Reading the mutations in a nanobody designed against a bacterial coiled-coil protein

The target is a bacterial coiled coil domain-containing protein, or possibly one domain of it, and the binder is a 114-residue nanobody (VHH). The structures and binding outcomes described here all come from computation, and none has been measured.

Target sequence: MEKKDAYVVKMQAKLDEWSADIDRLEAKAKNAKADAQINYREQIEELQARRKLARERLMKMRESGTDAWADLKTGFEQAVDSLGDAIKAAKSRF

Starting nanobody sequence: QVQLQESGGGLVQAGGSLRLSCAASGSTSRIVAMGWYRQAPGKQREFVAISARDRILYAGSVKGRFTISRDNAKNTVYLQMNSLEPEDTAVYYCNVLGRGRDYWGQGTQVTVSA

The two are predicted to dock like this:
């Protein structure tokens, strides 16, 4: 119980921080010239999809039983790593 | 890369108080959460308290006796430990979640004598 709850609190905070990053990138994209906006929009949509997947997996862990959540953790961490890498790459391009 | 410096441990009589500190330095702009764990001899490390954005959580065994707080300007987390009991005896570890990974301190010994 407490181990899962502490992990979920940490990961929710991480996803919230990355949501703020995605919002900042989206604002940059809207201020870009028209011919660049399509590329940036596609990249933002990909980030939003990855965030959705990570949030869904986190909610499944939160709702799971104490012992079962550990089995879901590996897939969640893969989604988190993928999202983090994609955000880092996007920040360097925008 | 985040470096953690823990302090404040020591020997105290039951019923006493200690305040632990953990200062983070280095690449601290993306610290998401800071917290405390502890490990008694022969036991698994266990959660004590965490401060993450607008959320604070305590282990049931310390709730009401321990208080976590942060000084974001100093990137420092504190654990005020009141009404200490012998079962609180453990090595206390600072844990910091940065953007990409957890960082752990070396630990500070807290010993509560009867």
């Amino acid at each position: 119980m407490e181990k899962k709850d502490a992990y979920v609190v940490k990961m929710q905070a991480k996803l919230d921080e990355w949501s703020a990053d995605i919002d900042r990138l989206e604002a940059k994209a809207k201020n870009a010239k028209a011919d660049a906006q399509i590329n940036y929009r596609e990249q933002i949509e990909e980030l939003q999809a990855r965030r959705k997947l990570a949030r869904e997996r986190l909610m499944k862990m939160r709702e799971s039983g104490t012992d079962a959540w550990a089995d879901l953790k590996t897939g969640f961490e893969q989604a988190v790593d993928s999202l983090g890498d994609a955000i880092k790459a996007a920040k360097s391009r925008f | 890369q985040v470096q953690l410096q823990e302090s404040g441990g020591g020997l105290v009589q039951a019923g006493g108080s200690l305040r632990l500190s953990c200062a983070a330095s280095g690449s601290t702009s993306r610290i998401v959460a800071m917290g405390w764990y502890r490990q008694a001899p022969g036991k698994q490390r266990e959660f004590v308290a965490i401060s993450a954005r607008d959320r604070i959580l305590y282990a049931g065994s310390v709730k009401g006796r321990f208080t976590i707080s942060r000084d974001n300007a100093k990137n420092t987390v504190y654990l005020q430990m009141n009404s200490l009991e012998p079962e609180d005896t453990a090595v206390y570890y600072c844990n910091v979640l940065g953007r990409g990974r957890d960082y752990w301190g070396q630990g500070t010994q807290v010993t509560v004598s009867a």

The starting design has no reliably modelled position on the target. Each mutant is made from the best design so far and compared with it. Mutations are always in the nanobody, whose three binding loops are CDR1, CDR2 and CDR3. Residues are numbered sequentially along each chain, not by an antibody scheme.

1. What happens when Ala52Tyr and Arg53Trp put two aromatic rings into CDR2, where neither original residue has a known contact? Prediction: The mutant comes out behind and is dropped. It still has no dependable pose, so contacts cannot explain the loss.

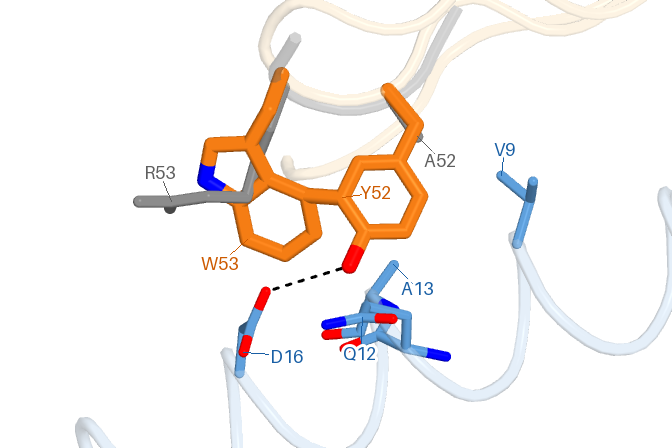
Ala52Tyr and Arg53Trp near target Val9, Gln12, Ala13 and Asp16, with the old binder laid onto the new pose; in the close-ups, old side chains are gray, new ones orange and target residues blue. Throughout, dashed lines are the polar contacts of just the one model drawn; only those that persist from model to model count as bonds in the text.

2. Leu97 in CDR3 likewise has no established partner. How does Leu97Asn, a polar side chain of similar size, fare? Prediction: The calculation disfavors it, and leucine stays. The pose remains uncertain, though the result may reflect a preference for a nonpolar residue here.

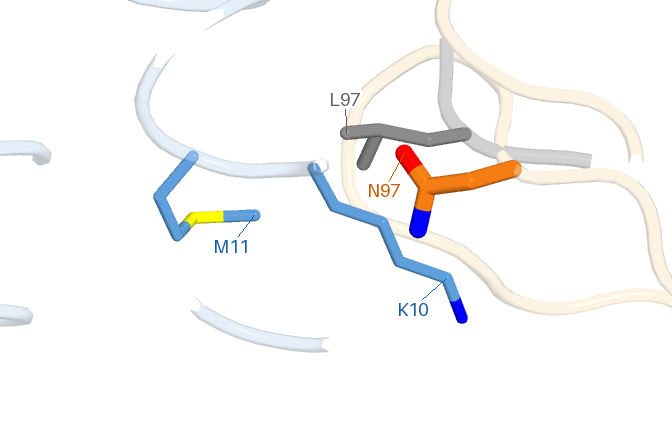
Leu97Asn with target Lys10 and Met11.

3. What does Arg53Tyr do on its own, replacing a positive CDR2 residue of unknown contacts with an uncharged ring? Prediction: It is predicted to be neutral and is not kept. The nanobody still finds no definite placement, and the charge at position 53 seems to matter little at this stage.

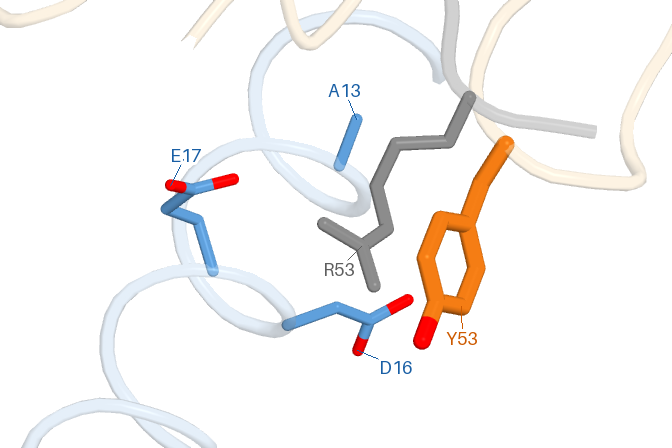
Arg53Tyr with target Ala13, Asp16 and Glu17.

4. Asn95Leu and Leu97Asn exchange two CDR3 side chains, neither with defined contacts. What follows? Prediction: The exchange is predicted to be deleterious, and the starting design stands. No trustworthy pose emerges. Leu97Asn was already disfavored alone, and a leucine at position 95 does not rescue it.

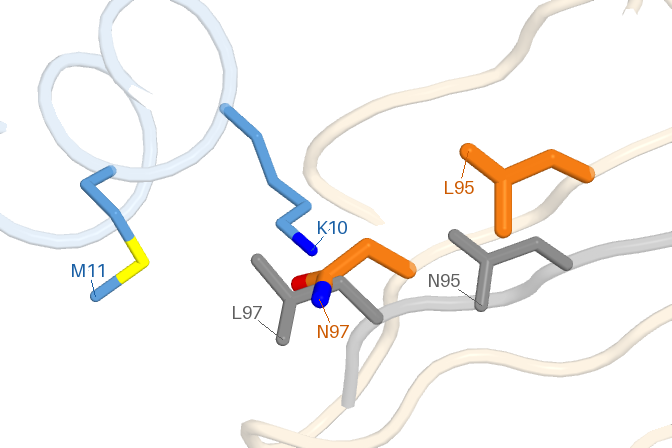
Asn95Leu and Leu97Asn with target Lys10 and Met11.

5. Gly100 in CDR3 has no side chain and no known contact. What is the effect of Gly100Trp? Prediction: This mutant is predicted to bind far more tightly and becomes the best design so far. The nanobody now has a well-defined pose. Trp100 packs against target Trp18, Ile87, Lys88 and Lys91 and makes a backbone hydrogen bond to Lys14. Its broad ring probably acts as an anchor, covering nonpolar side chains and lysine stems from two helical stretches of the target at once.

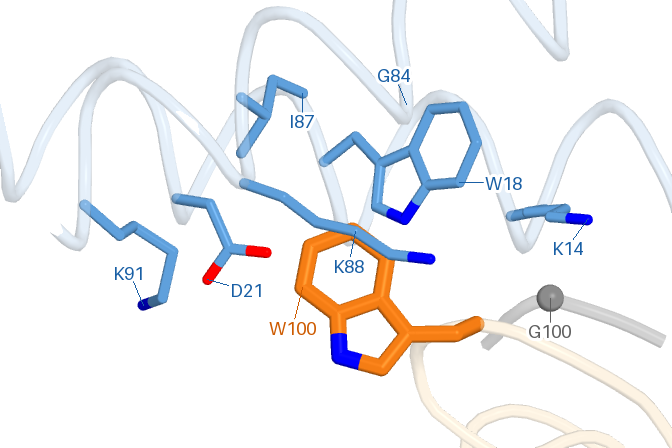
Gly100Trp with target Lys14, Trp18, Ile87, Lys88 and Lys91.

6. In this pose, CDR3 Asn95 hydrogen-bonds to target Lys10, and Leu97 rests against Lys10 and Lys14. What comes of shortening both with Asn95Ala and Leu97Gly? Prediction: The mutant falls behind in the calculation and is discarded. Neither new residue keeps a steady contact, and Trp100 loses its hydrogen bond to Lys14. Elsewhere, nanobody Val32 and Ala52 pick up packing, while Arg55 comes near the like-charged target Arg62. The weakened hold around Lys10 is a likely cause, though the two mutations cannot be separated.

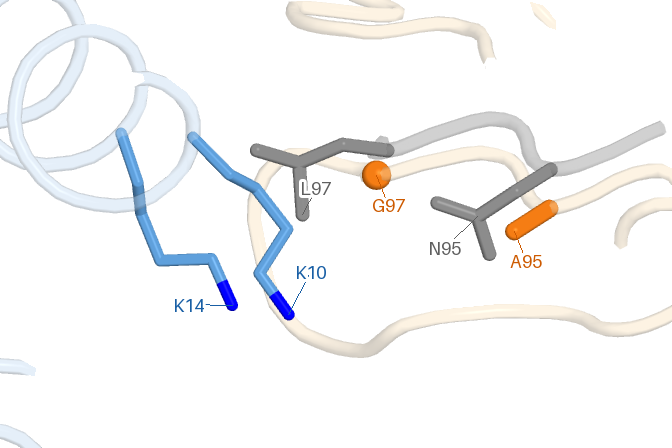
Asn95Ala and Leu97Gly with target Lys10 and Lys14.

7. Leu97 touches target Lys10 and Lys14, while Trp100 lies against Trp18, Ile87, Lys88 and Lys91. How do Leu97Val and Trp100Met, both smaller but still hydrophobic, compare? Prediction: Weaker binding is predicted, so both original residues remain. Val97 reaches only Lys10, and Met100 merely brushes Lys14 and Trp18. Nanobody Arg99 loses its backbone hydrogen bond to Trp18, although Tyr37 gains a hydrogen bond to Lys10. Hydrophobic character is apparently not enough without matching size and shape.

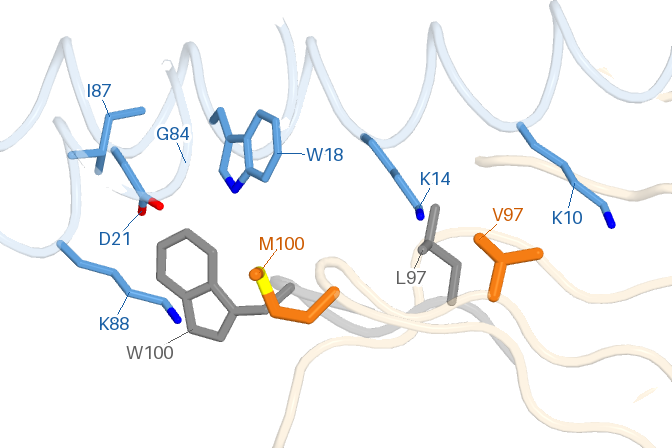
Leu97Val and Trp100Met with target Lys10, Lys14, Trp18, Ile87 and Lys88.

8. Arg53 in CDR2 lies against target Ala13 and Asp16, and Trp100 spans the patch around Trp18 and Ile87. What do Arg53Lys and Trp100Ile do together? Prediction: The calculation strongly disfavors the pair, and neither is kept. Lys53 only grazes Asp16, Ile100 only grazes Lys14, and Arg99 again loses its bond to Trp18. A new salt bridge from nanobody Arg30 to Asp21 does not compensate. Losing the tryptophan ring is the likelier cause, given its effect in mutant 5, but Lys53 may contribute.

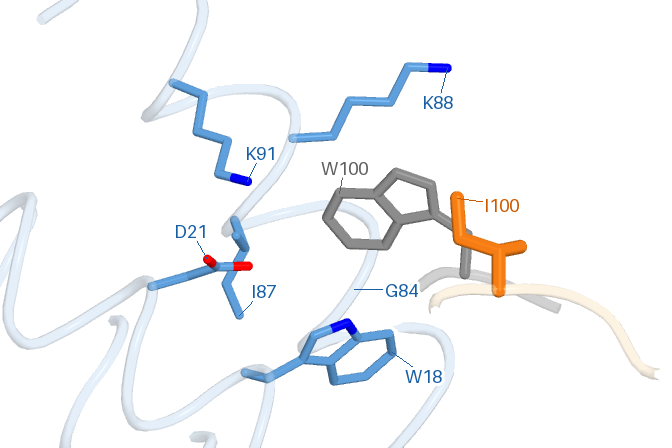
Trp100Ile with target Trp18, Gly84, Ile87, Lys88 and Lys91.

9. Asp102 in CDR3 forms a salt bridge with target Lys10. What does Asp102Trp, another large ring in this loop, bring? Prediction: It is predicted to be highly deleterious and is rejected. The nanobody no longer has a reliable pose. Tryptophan cannot pair with the lysine's positive charge, and its bulk may also crowd the interface.

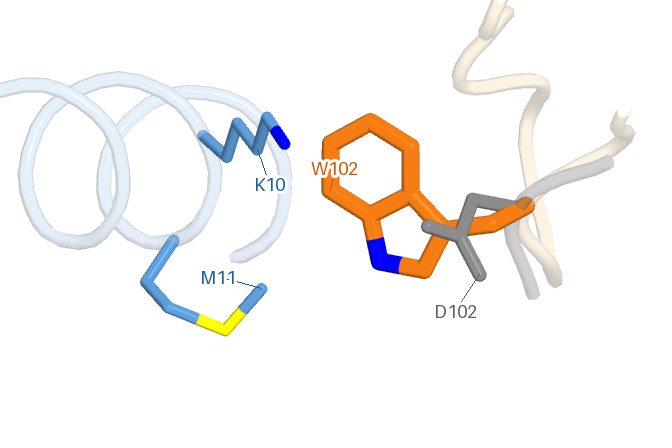
Asp102Trp with target Lys10 and Met11.

10. Val32 in CDR1 packs against target Ala13 and Glu17, and Ile50 in CDR2 against Lys10. How do the conservative mutations Val32Ile and Ile50Leu fare? Prediction: They come out ahead in the prediction, and both are carried forward. Ile32 keeps the same partners, while Leu50 reaches Ala6 and Val9 as well as Lys10. Nanobody Arg53 lets go of Asp16, and Leu57 of Asp5. Leucine branches farther from the backbone and may fit this nonpolar stretch of helix better, but the extra carbon of Ile32 could also help.

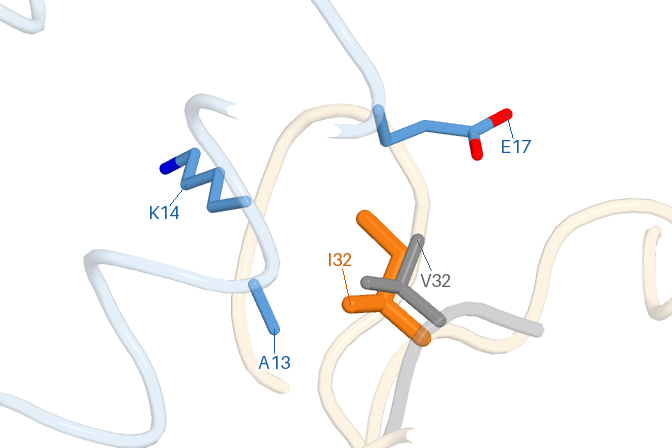
Val32Ile with target Ala13, Lys14 and Glu17.

11. With Ile32 on target Ala13 and Glu17, and Leu50 on Ala6, Val9 and Lys10, what results from Ile32Asn and Leu50Ile? Prediction: The mutant is predicted to bind much more weakly and is set aside. Asn32 loses Ala13, Ile50 retains only Lys10, and Trp100 loses its bond to Lys14, although Arg53 gains a salt bridge with Asp16. The drop seems larger than simply undoing mutant 10, which suggests that a polar residue is a poor partner for the methyl group of Ala13.

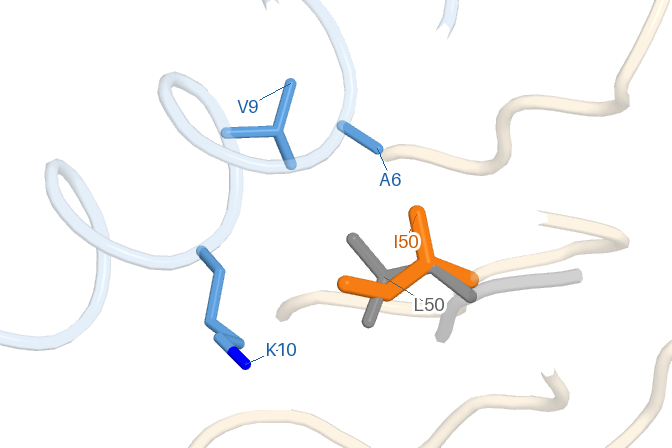
Leu50Ile with target Ala6, Val9 and Lys10.

12. Starting from those same contacts, what about Ile32Val with Leu50Tyr? Prediction: This pair trails by a wide margin in the calculation and is not adopted. Val32 still touches Ala13 and Glu17, but Tyr50 packs only against Lys10, and nanobody Arg55 loses Val9. Since valine was present at position 32 in mutant 5, suspicion falls mainly on the tyrosine, whose rigid ring may fit poorly beside Ala6 and Val9.

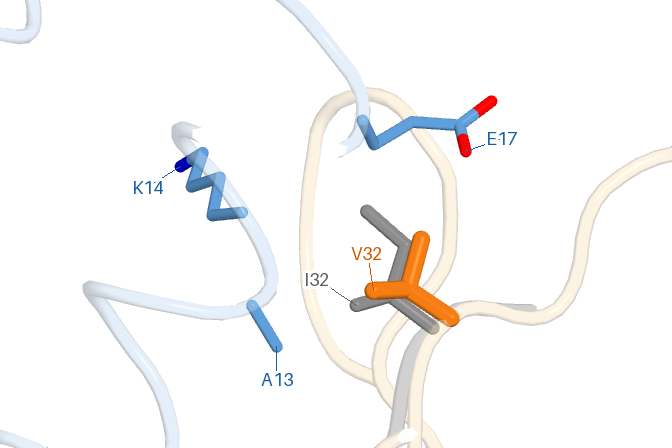
Ile32Val with target Ala13, Lys14 and Glu17.

13. Ile32 covers target Ala13 and Glu17, and Leu57 in CDR2 packs against Ala6 and Val9. What is the effect of Ile32Thr and Leu57Gly? Prediction: The mutant is disfavored by the calculation, leaving mutant 10 in place. Thr32 loses Ala13, as asparagine did, and Gly57 has only a glancing contact with Met1. Nanobody Phe47 and Tyr58 gain contacts with Met1, while Gly60 loses its backbone hydrogen bond to Glu2. Both mutations remove nonpolar packing from the helix, and either could account for the decline.

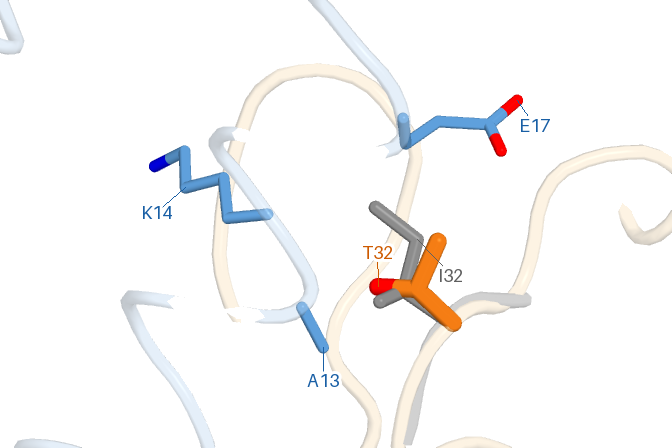
Ile32Thr with target Ala13, Lys14 and Glu17.

14. In CDR1, Arg30 forms salt bridges with target Glu17 and Asp21 while sitting near the like-charged Arg24, and Ala33 lightly touches Lys10. What do Arg30Glu and Ala33Tyr do? Prediction: The mutant comes out far behind in the prediction and is dropped. No dependable pose remains. Glutamate would face two acidic residues, and tyrosine may be too large for the space beside Lys10, so either could be responsible.

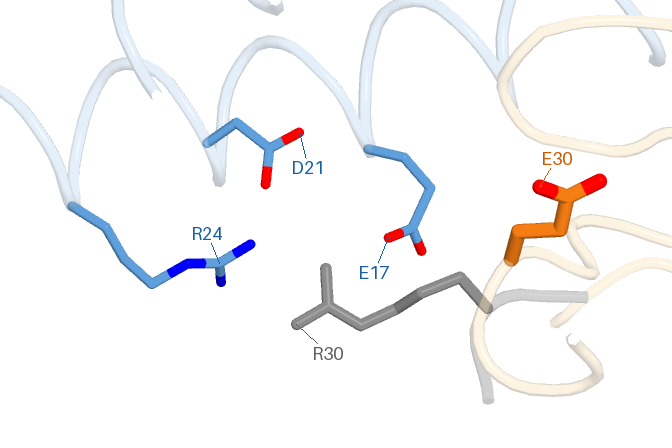
Arg30Glu with target Glu17, Asp21 and Arg24.

15. Arg53 in CDR2 packs against target Ala13. Arg99 in CDR3 makes a backbone hydrogen bond to Trp18 and a salt bridge with Asp21, close to the positive Arg24 and Lys91. How do Arg53Gly and Arg99Tyr fare? Prediction: The pair is predicted to be beneficial and gives the new best design so far. Gly53 scarcely touches Ala13. Tyr99 keeps the backbone bond, packs against Glu17, Trp18 and Asp21, and hydrogen-bonds to Asp21 and Lys91. Trp100 gains Gly84, and Leu57 trades Val9 for Asp5. Tyrosine plausibly suits this patch of mixed charge because its hydroxyl can both donate and accept hydrogen bonds without being repelled, although neither mutation is tested alone.

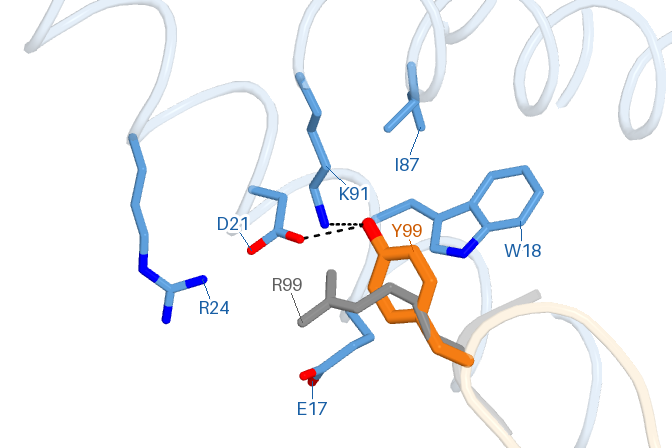
Arg99Tyr with target Glu17, Trp18, Asp21, Arg24, Ile87 and Lys91.

16. Arg30 pairs with target Glu17 and Asp21, near Arg24 and Lys91, and Leu50 lies on Ala6, Val9 and Lys10. What follows from Arg30Phe and Leu50Gln? Prediction: Much weaker binding is predicted, and neither mutation is retained. The pose becomes uncertain. Phenylalanine cannot form salt bridges, and glutamine brings a polar amide to a largely nonpolar surface, so both changes probably do harm.

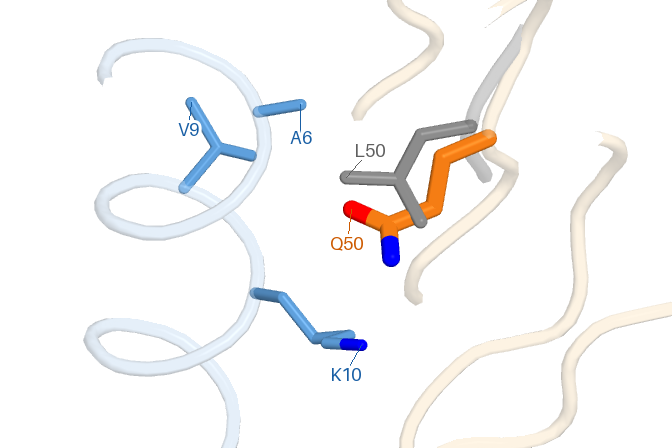
Leu50Gln with target Ala6, Val9 and Lys10, the mutant laid onto the earlier design's pose.

17. Asp54 in CDR2 has no lasting contact with the target. What does Asp54Gly do? Prediction: The calculation finds essentially no difference, and aspartate stays. Glycine makes no steady contact either, consistent with a position outside the interface.

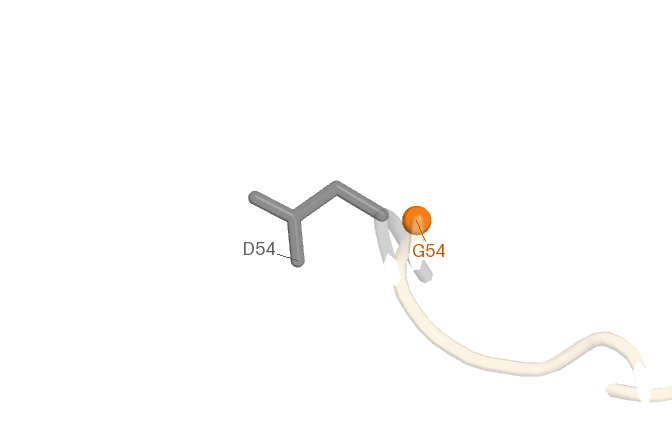
Asp54Gly, with no target residue near enough to be drawn.

18. Arg30 sits between opposite charges, target Glu17 and Asp21, and like charges, Arg24 and Lys91. What is the net effect of the uncharged Arg30Asn? Prediction: The mutation is predicted to be deleterious, so arginine remains. Asn30 makes only faint contact with Glu17, while Leu57 regains Val9. This single mutation suggests that arginine's reach and salt bridges outweigh the nearby repulsion.

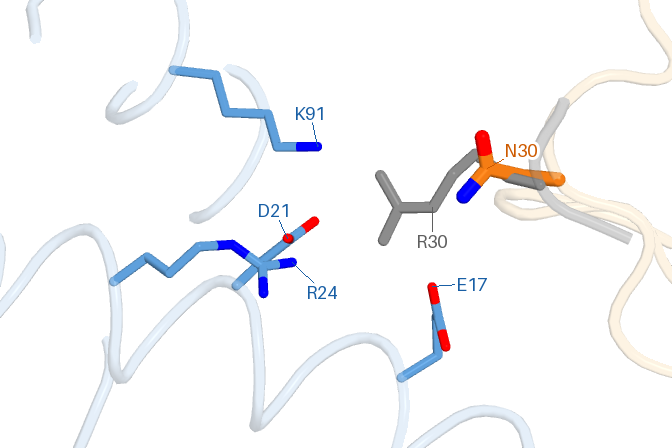
Arg30Asn with target Glu17, Asp21, Arg24 and Lys91.

The best design overall is mutant 15, carrying Val32Ile, Ile50Leu, Arg53Gly, Arg99Tyr and Gly100Trp. It has a confidently modelled interface and is predicted to bind far more tightly than the starting design.

Final nanobody sequence: QVQLQESGGGLVQAGGSLRLSCAASGSTSRIIAMGWYRQAPGKQREFVALSAGDRILYAGSVKGRFTISRDNAKNTVYLQMNSLEPEDTAVYYCNVLGYWRDYWGQGTQVTVSA

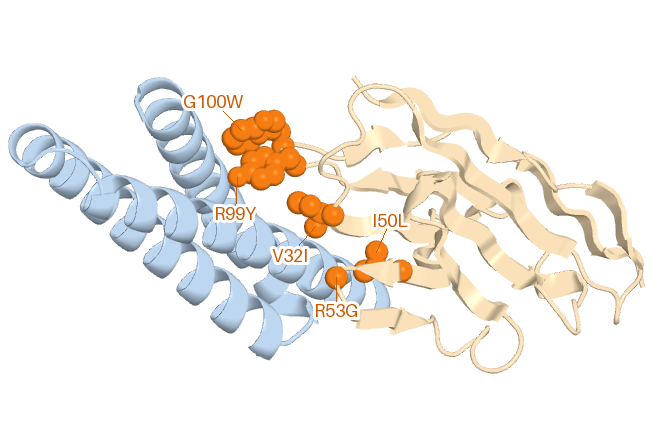
The whole final complex, with the target pale blue, the nanobody pale orange and the side chains that differ from the start as orange spheres.

Against this target, the predictions favor a binder that follows the helix from Glu2 to Asp21 and also reaches Gly84 to Lys91. Above all they favor tryptophan at nanobody position 100, against target Trp18, Ile87 and Lys88, with tyrosine beside it at 99 linking Asp21 and Lys91. Along the helix they favor aliphatic side chains: isoleucine at 32 over Ala13, leucines at 50 and 57 around Ala6, and leucine at 97 beside Lys10. The favored polar partners are Arg30 for target Glu17 and Asp21, and Asp102 and Asn95 for target Lys10. Positions 53 and 54 appear more forgiving.

The predictions argue against removing the charge at 30 or 102. They also disfavor smaller residues at 97 or 100, polar residues at 32 or 50, and aromatic rings at 33 or 50, though most of this evidence comes from paired mutations.